Mutating an antibody Fv against an Lrp/AsnC family transcriptional regulator

The binder covers a mostly helical surface on an Lrp/AsnC family transcriptional regulator from the Terrabacteria group. Small polar side chains run through the middle of this patch, with arginines around its edges.

Target sequence: MDDIDRQILGILATDGRASFSHIGRVVGLSTNAAASRVRRLEGDGVILGYRAVLADAADVDVPVTSIEAFIDIRLTSAV

Starting Fv: VH: EVKLEESGGGLVQAGGSMKLSCVASGFTFSDYYMNWVRQSPEKGLEWVAEIFYSDSPDATHYAESVKGRFSISRDDSRSTVYLQMNNLRAEDTGIYYCTRDNYEEGMTMLYWGQGTSVTVSS VL: DIVLTQSPASLAVSPGQRATISCRPSESINLDGENYLNWFQQKPGQPPKLLIYAASNLQSGVPARFTGSGSGTDFSLNIHPMEEDDIAMYFCQQDLRYPLTFGGGTKLEIK

Modelled complex:
Amino acid sequence: MDDIDRQILGILATDGRASFSHIGRVVGLSTNAAASRVRRLEGDGVILGYRAVLADAADVDVPVTSIEAFIDIRLTSAV
Amino acid sequence: EVKLEESGGGLVQAGGSMKLSCVASGFTFSDYYMNWVRQSPEKGLEWVAEIFYSDSPDATHYAESVKGRFSISRDDSRSTVYLQMNNLRAEDTGIYYCTRDNYEEGMTMLYWGQGTSVTVSS
Amino acid sequence: DIVLTQSPASLAVSPGQRATISCRPSESINLDGENYLNWFQQKPGQPPKLLIYAASNLQSGVPARFTGSGSGTDFSLNIHPMEEDDIAMYFCQQDLRYPLTFGGGTKLEIK
Repeated sequence: MDDIDRQILGILATDGRASFSHIGRVVGLSTNAAASRVRRLEGDGVILGYRAVLADAADVDVPVTSIEAFIDIRLTSAV
Repeated sequence: EVKLEESGGGLVQAGGSMKLSCVASGFTFSDYYMNWVRQSPEKGLEWVAEIFYSDSPDATHYAESVKGRFSISRDDSRSTVYLQMNNLRAEDTGIYYCTRDNYEEGMTMLYWGQGTSVTVSS
Repeated sequence: DIVLTQSPASLAVSPGQRATISCRPSESINLDGENYLNWFQQKPGQPPKLLIYAASNLQSGVPARFTGSGSGTDFSLNIHPMEEDDIAMYFCQQDLRYPLTFGGGTKLEIK
């Protein structure tokens, strides 16, 4: 994993909806090259997925899965 | 079938202005970023500008030779990308193509229109 | 800017023989094992047509006689066997960084 990949991960960790055009401008890549890098990070299992961060007060009924158990620990520690 | 059709070219005086259009069909236009590329005998193929499919202020990119003079825009309701060209110079003469990538497969400039000719007289 | 130097500017090849076109970027366009180099063919009166992307991937519908190779700062397009339908201009192009840039082109003719 090189420095460009780390910058991309930093952007996406803060904003999972960041556009490939924005990512490319920040890291010095074309939009197509940025998209290719993100897809490689996803395919290599460095990016496992994307999810909404939900407030407990939202009272959202979400089905329980193995991935949700991992995520729930994360959300609880942030409150 | 993906189809791109440029229009709006012609003869213009140096210092003048011109607006090119590219009408797209055969795909969900709002999902794709678009490019303008020009070609002249003197300079060959030259990338001009790109517009992304979001409202982001980082949505546009320009070649240095056209920055501040050209403006790329899009109207998703008309499936059309535009290139506004101001303060035109002789070196802007060429055939102007619009292109679409296939970013799902990592391909740049997979689809091209037939081009529209721009001639800038001195 | 990444300047792409193509050679030769013009090439004449007998049918059935091998044509080789070189593209040399002014800096490496390899990023973490991936090469951001494309090849286009352009026949008179037509727009460019994508032949090869990512240095060596053959675009759908392009004959297998076209081969792309190389890495970093040294790339080649190879056509074997040469056919009359291959008479065209050929351009390399990099899509790693803005501005996107093209090579100066190579005119390929039948000898």

All structures and effects here come from computation, not measurement. Numbering runs sequentially along each chain, with no antibody scheme. Binder residues are marked heavy or light, and the rest belong to the target. The parent sequence is the best design at the time of each trial.

1. The predicted effect of light Asp32→Tyr and light Tyr98→Phe on binding is strongly favorable. Light Asp32 forms a salt bridge with Arg37 but sits near the acidic Asp2 and Asp5. Tyrosine rests against all of these, plausibly relieving repulsion. Light Phe98 gives up hydrogen bonding to Thr31 and stays against Ser30. Neither mutation can be credited alone, and both enter the parent sequence.

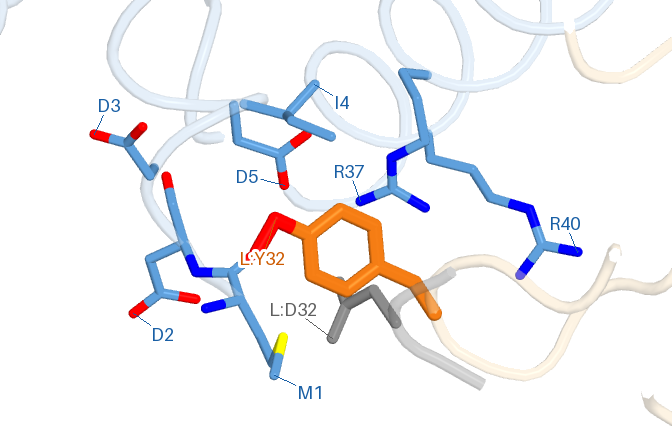
Light Asp32→Tyr near Asp2, Asp5 and Arg37, with the old side chain gray, the new one orange and target residues blue. Only one of the repeated predictions is pictured each time, with dashes for its possible hydrogen bonds; the text counts only contacts that most of the models share.

2. Heavy Tyr33→Ser with light Tyr32→Trp, Tyr36→Leu and Leu96→Phe is predicted to weaken binding. Heavy Ser33 loses the tyrosine's contacts with Phe20, Ser21 and Thr31, while light Leu36 keeps Ala33 but lets go of Ser36. Light Trp32 gains a hydrogen bond to Asp2 and light Phe96 meets Leu29, apparently too little to make up for the lost rings.

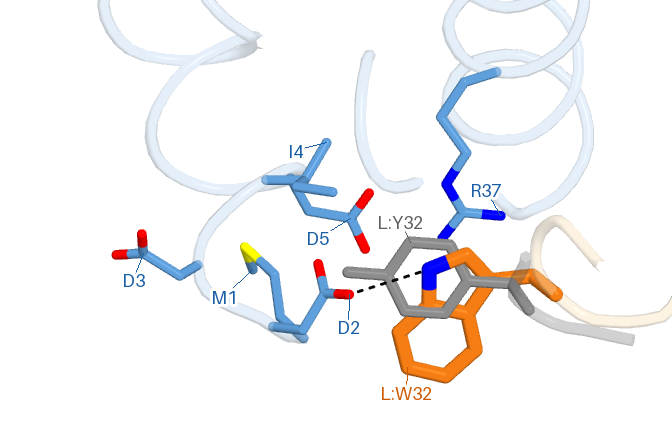
Light Tyr32→Trp beside Asp2, Asp5 and Arg37.

3. The variant with light Leu31→Asp and Tyr36→Phe is expected to bind more tightly than the parent sequence. Light Asp31 trades nonpolar contact with Leu29 and Arg37 for a salt bridge to Arg37, a natural partner for a carboxylate. Light Phe36 still covers Ala33 and Ser36, so the hydroxyl's bond to Ser36 seems dispensable. Both mutations carry forward.

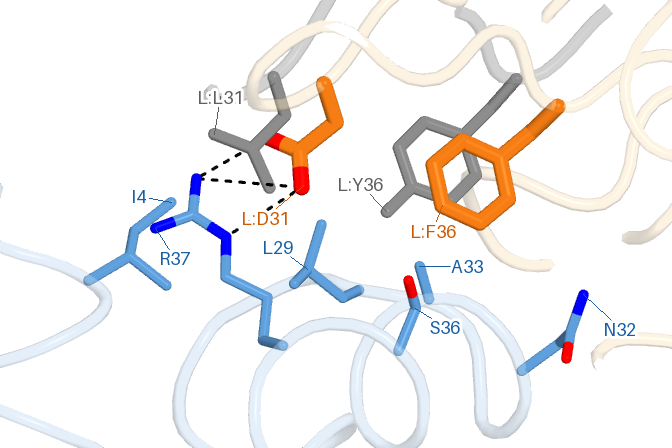
Light Tyr36→Phe and Leu31→Asp with Leu29, Ala33, Ser36 and Arg37.

4. Next come heavy Glu104→Tyr and light Phe36→Val, and the result is a much looser binder in the model. Heavy residue 104 exchanges Ala78 for Phe20. Light Val36 has no lasting contact where the ring covered Ala33 and Ser36, probably because it is too short. The heavy Gly106 backbone also loses its hydrogen bond to Asn32.

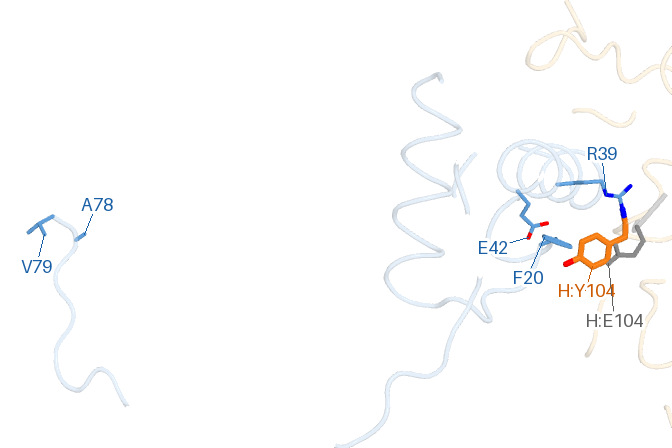
Heavy Glu104→Tyr with Phe20, Arg39 and Ala78.

5. Here's the deal with heavy Tyr33→Asp and Tyr103→Lys: predicted binding is about the same. Heavy Asp33 retains only hydrogen bonding to Ser21, and heavy Lys103 drops the contacts with Thr31, Asn32 and Arg39. The binder shifts, however, and heavy Glu50 leaves Thr31 for a salt bridge with Arg25, which may compensate. The parent sequence stays.

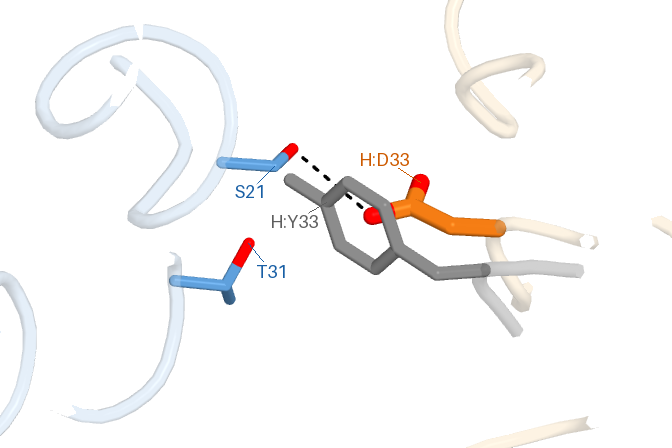
Heavy Tyr33→Asp near Ser21 and Thr31, with the old binder superimposed on the new pose.

6. The computed effect of heavy Asp31→Leu and Gly106→Pro is detrimental. Heavy residue 31 only grazes Ala78 in either form. Proline, which has no backbone NH and restricts the loop, loses the glycine's hydrogen bond to Asn32. Heavy Met107 takes over that bond, but heavy Tyr103 comes away from Thr31 and Asn32, so the rearranged loop may fit less well.

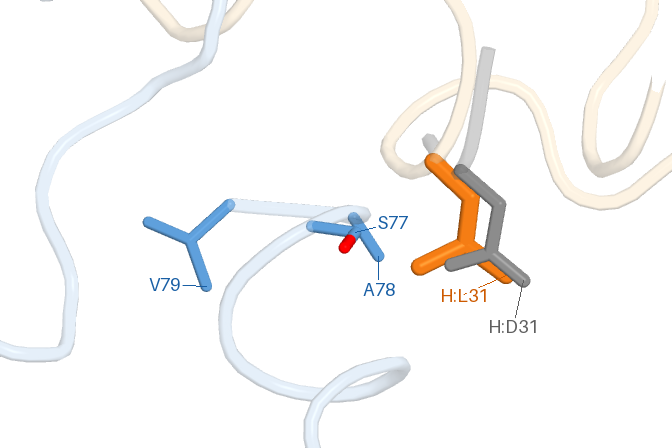
Heavy Asp31→Leu near Ala78 and Val79.

7. Heavy Gly106→Leu with light Leu96→Glu weakens predicted binding. Heavy Leu106 keeps the backbone bond to Asn32 and adds contact with Ser36, while light Glu34 loses its hydrogen bond to that serine. Light Glu96 preserves only part of the backbone bonding to Ser30. Its charge may also sit poorly near nonpolar Leu29 and Ala33.

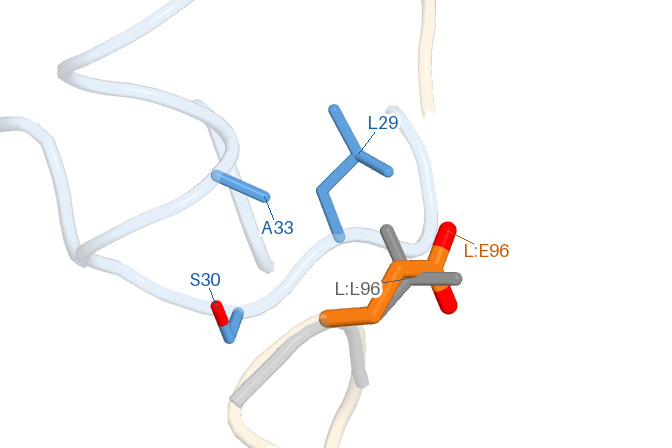
Light Leu96→Glu with Leu29, Ser30 and Ala33.

8. Taken together, heavy Phe52→Asp and Pro57→Gly with light Tyr32→Asp and Arg97→Lys are expected to bind more tightly than the parent sequence. Heavy Asp52 turns a glancing contact with Ser19 into a hydrogen bond and also meets Ser21. Light residue 32, aspartate once more, gives up a bond to the Met1 backbone and forms a salt bridge with Arg40. Heavy residue 57 and light residue 97 make little contact before or after. The new polar pairings probably explain the gain, and all four mutations carry forward.

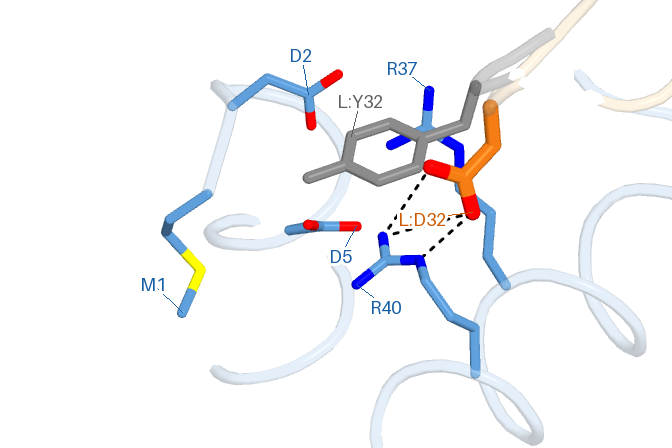
Light Tyr32→Asp with Met1, Arg37 and Arg40.

9. Heavy Asp52→Glu, Tyr53→Phe, Glu104→Gly and Gly106→Arg give a looser binder in the model. Heavy Glu52 reproduces the contacts with Ser19 and Ser21, and heavy residues 53 and 104 have little contact to lose. Heavy Arg106 loses the backbone bond to Asn32, and the mutations make this loop more positive near Arg39. Either could contribute.

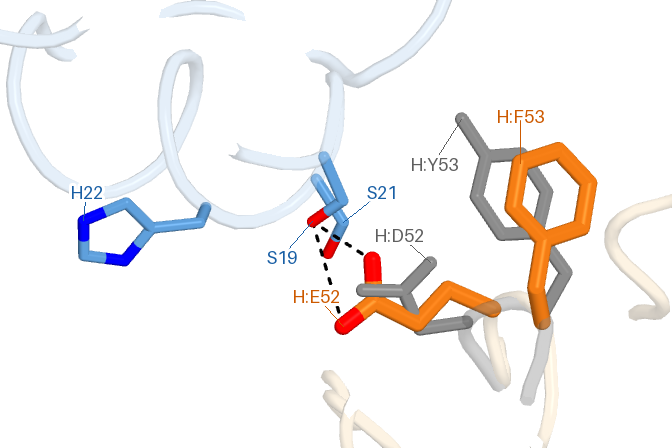
Heavy Asp52→Glu and Tyr53→Phe near Ser19, Ser21 and His22.

10. With heavy Asp52→Ser and Ala59→Ser plus light Phe36→Ile and Leu96→Lys, the prediction is that the variant binds worse. Heavy Ser52 loses the hydrogen bond to Ser19, while heavy residue 59 remains marginal. Light Ile36 touches Asn32 and Ala33 but no longer Ser36, and light Lys96 keeps only some backbone bonding to Ser30. Any of these losses could matter.

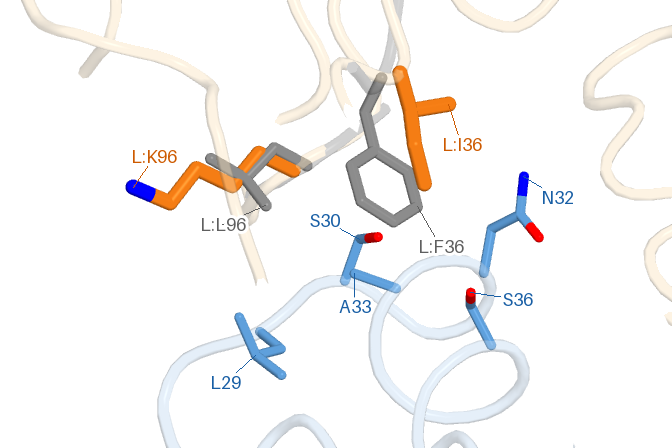
Light Phe36→Ile and Leu96→Lys with Ser30, Asn32, Ala33 and Ser36.

11. The modelled effect of heavy Asp52→Leu and light Leu96→Phe is unfavorable. Leucine's side chain cannot hydrogen bond, and it merely brushes Ser19. Light Phe96 keeps the backbone bonds to Ser30 and adds Leu29 and Ala33. That points toward heavy Leu52 as the cost, although light Phe96 is never tested alone.

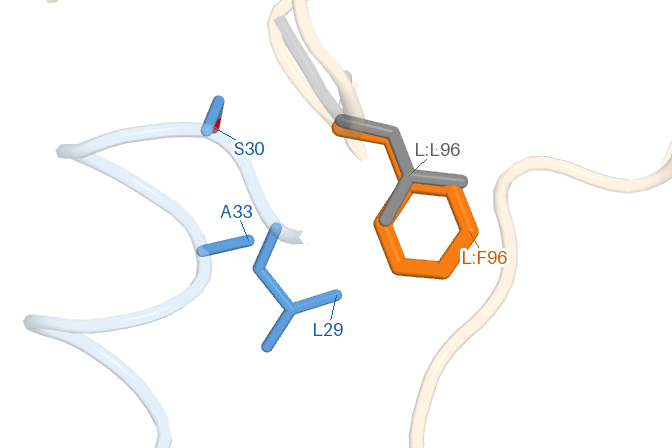
Light Leu96→Phe with Leu29, Ser30 and Ala33.

12. Heavy Tyr33→Leu and Ser56→Gly with light Asp32→Pro and Phe98→Asp have no clear effect on predicted binding, so the parent sequence stays. Heavy Leu33 only skims Ser21 and Thr31, heavy Gly56 drops a faint contact with Ser19, and light Pro32 loses the Arg40 salt bridge. Light Asp98 still meets Ser30. The binder moves and heavy Glu50 switches from Thr31 to Ser21, but the contacts do not explain why so much loss is tolerated.

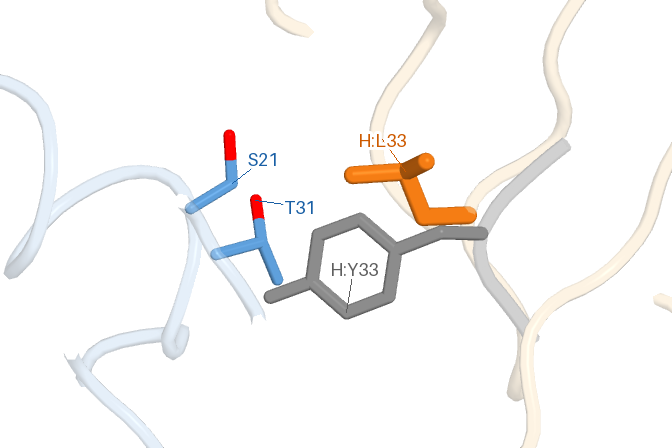
Heavy Tyr33→Leu near Ser21 and Thr31, with the old binder superimposed on the new pose.

13. The variant with heavy Asp55→His, Ser56→Val and Gly106→Gln plus light Asp31→Ser is expected to bind about as tightly as the parent sequence, which is kept. Light Ser31 replaces the Arg37 salt bridge with a hydrogen bond, so a neutral polar partner may suffice. Heavy Val56 settles against Ser19, perhaps offsetting the Asn32 bond lost at heavy Gln106. Heavy residue 55 stays at the fringe by Arg17.

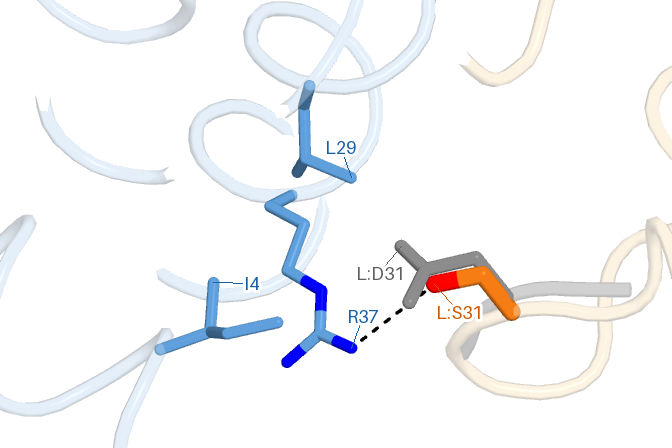
Light Asp31→Ser with Ile4, Leu29 and Arg37.

14. Heavy Tyr33→Arg and Tyr103→Gly yield a looser predicted binder. Heavy Arg33 keeps only Thr31, and heavy Gly103 retains the backbone bond to Arg39 but has no side chain to cover Thr31 and Asn32. Heavy Asp52 also swaps Ser19 for the Ser21 backbone. Ring loss alone is an incomplete explanation, since trial 5 replaces both tyrosines without a clear cost.

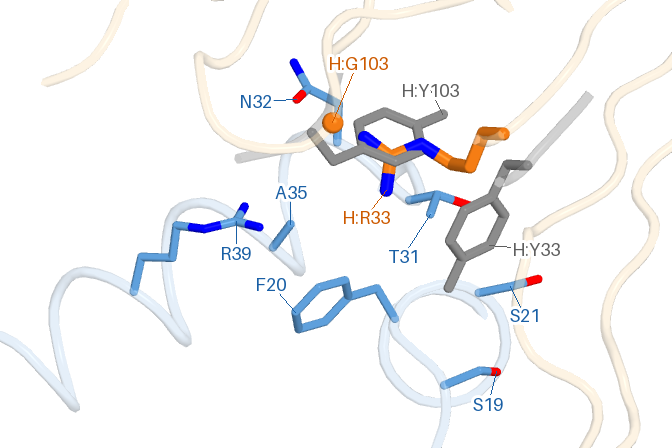
Heavy Tyr33→Arg and Tyr103→Gly with Phe20, Ser21, Thr31, Asn32 and Arg39.

15. As for heavy Tyr33→Ile with light Phe36→Leu, the model has it binding far worse. Heavy Ile33 holds Thr31 but loses Phe20 and Ser21, and light Leu36 holds Ala33 but loses Ser36. Light Asp32 also leaves Arg37 and comes near the like-charged Asp5. Losing the ring at light residue 36 is a likely contributor, given trials 2, 4 and 10.

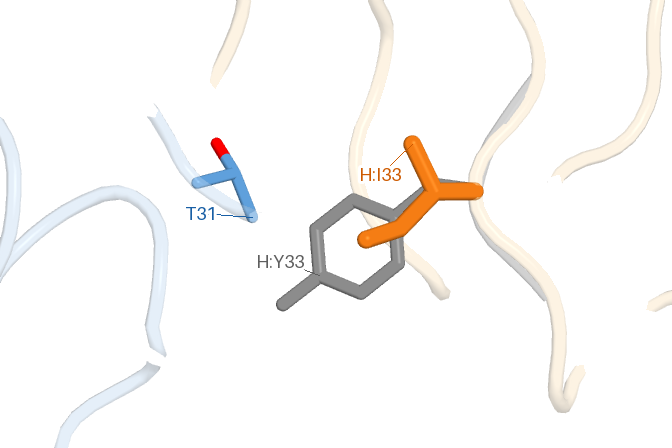
Heavy Tyr33→Ile near Thr31, with the old binder superimposed on the new pose.

16. The predicted effect of heavy Tyr33→Gly and Ser56→Asp is neutral, and neither is adopted. Glycine gives up all the tyrosine's contacts. Meanwhile heavy Asp56 takes over hydrogen bonding to Ser19, heavy Asp52 moves to the Ser21 backbone, and heavy Asp58 engages Ser21 and His22. This polar network may stand in for the ring.

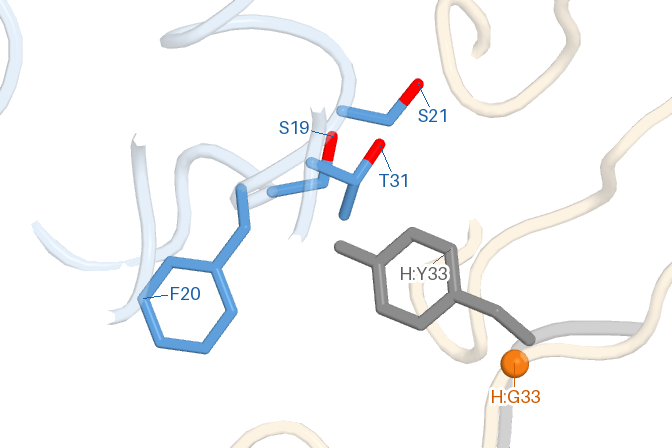
Heavy Tyr33→Gly with Ser19, Phe20, Ser21 and Thr31.

17. Heavy Tyr103→Met with Gly106→Val leaves computed binding essentially unchanged, and the parent sequence stands. Heavy Met103 keeps the backbone bond to Arg39 but loses Thr31 and Asn32, and heavy Val106 loses the bond to Asn32. Heavy Met107 picks up those contacts, suggesting that the loop can serve this patch in more than one way.

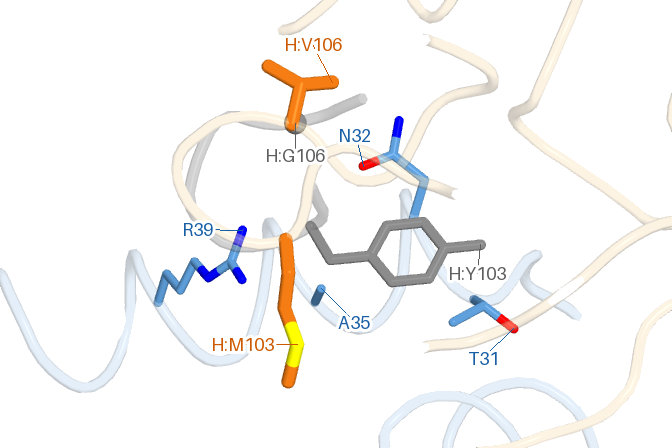
Heavy Tyr103→Met and Gly106→Val with Thr31, Asn32 and Arg39.

18. The variant with heavy Tyr53→His and light Leu100→Tyr is expected to bind about as tightly as the parent sequence, so it is not adopted. Heavy His53 drops a faint contact with Ser19. Light Tyr100 makes fuller contact with Ser30 than leucine does, and light Phe98 reaches Thr31, but the extra contact brings no evident gain.

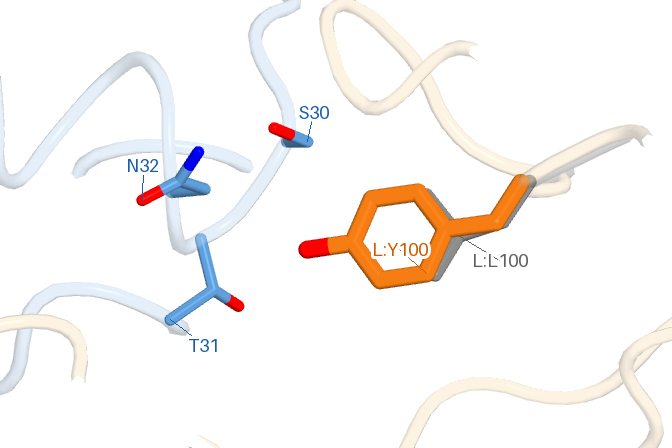
Light Leu100→Tyr with Ser30, Thr31 and Asn32.

The best design overall comes from trial 8. Its interface is modelled with confidence, and it is predicted to bind far better than the start. It carries heavy Phe52→Asp and Pro57→Gly and light Leu31→Asp, Tyr36→Phe, Arg97→Lys and Tyr98→Phe, with light residue 32 back at its original aspartate.

Final Fv: VH: EVKLEESGGGLVQAGGSMKLSCVASGFTFSDYYMNWVRQSPEKGLEWVAEIDYSDSGDATHYAESVKGRFSISRDDSRSTVYLQMNNLRAEDTGIYYCTRDNYEEGMTMLYWGQGTSVTVSS VL: DIVLTQSPASLAVSPGQRATISCRPSESINDDGENFLNWFQQKPGQPPKLLIYAASNLQSGVPARFTGSGSGTDFSLNIHPMEEDDIAMYFCQQDLKFPLTFGGGTKLEIK

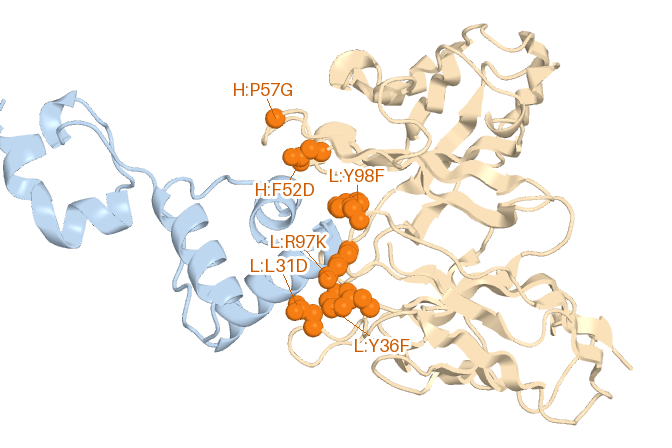
The final complex, with the target pale blue, the binder pale orange and side chains that differ from the start as orange spheres.

So what does this target want? Every trial combines mutations, so these preferences are inferred. The predictions favor an aromatic ring at light residue 36 over Ala33 and Ser36, leucine at light residue 96 with its backbone bonded to Ser30, and aspartate at heavy residue 52 facing Ser19 and Ser21. They also favor light Asp31 and Asp32 opposite Arg37 and Arg40, and light Phe98 against Ser30, though these three can be replaced in some combinations.

Heavy Tyr33, Tyr103 and Gly106 cover Phe20, Ser21, Thr31, Asn32 and Arg39, and their replacements at best break even, usually as neighbors rearrange. The supporting hydrogen bonds also look worth keeping: heavy Glu50 to Thr31, heavy Thr60 to Arg25, heavy His61 to Ser21, light Glu34 to Ser36, and light Asp95 to Ser30 and Asn32. The predictions argue most against aliphatic side chains at light residue 36. They also disfavor charge or a ring at light residue 96, and any tested substitute for heavy Asp52.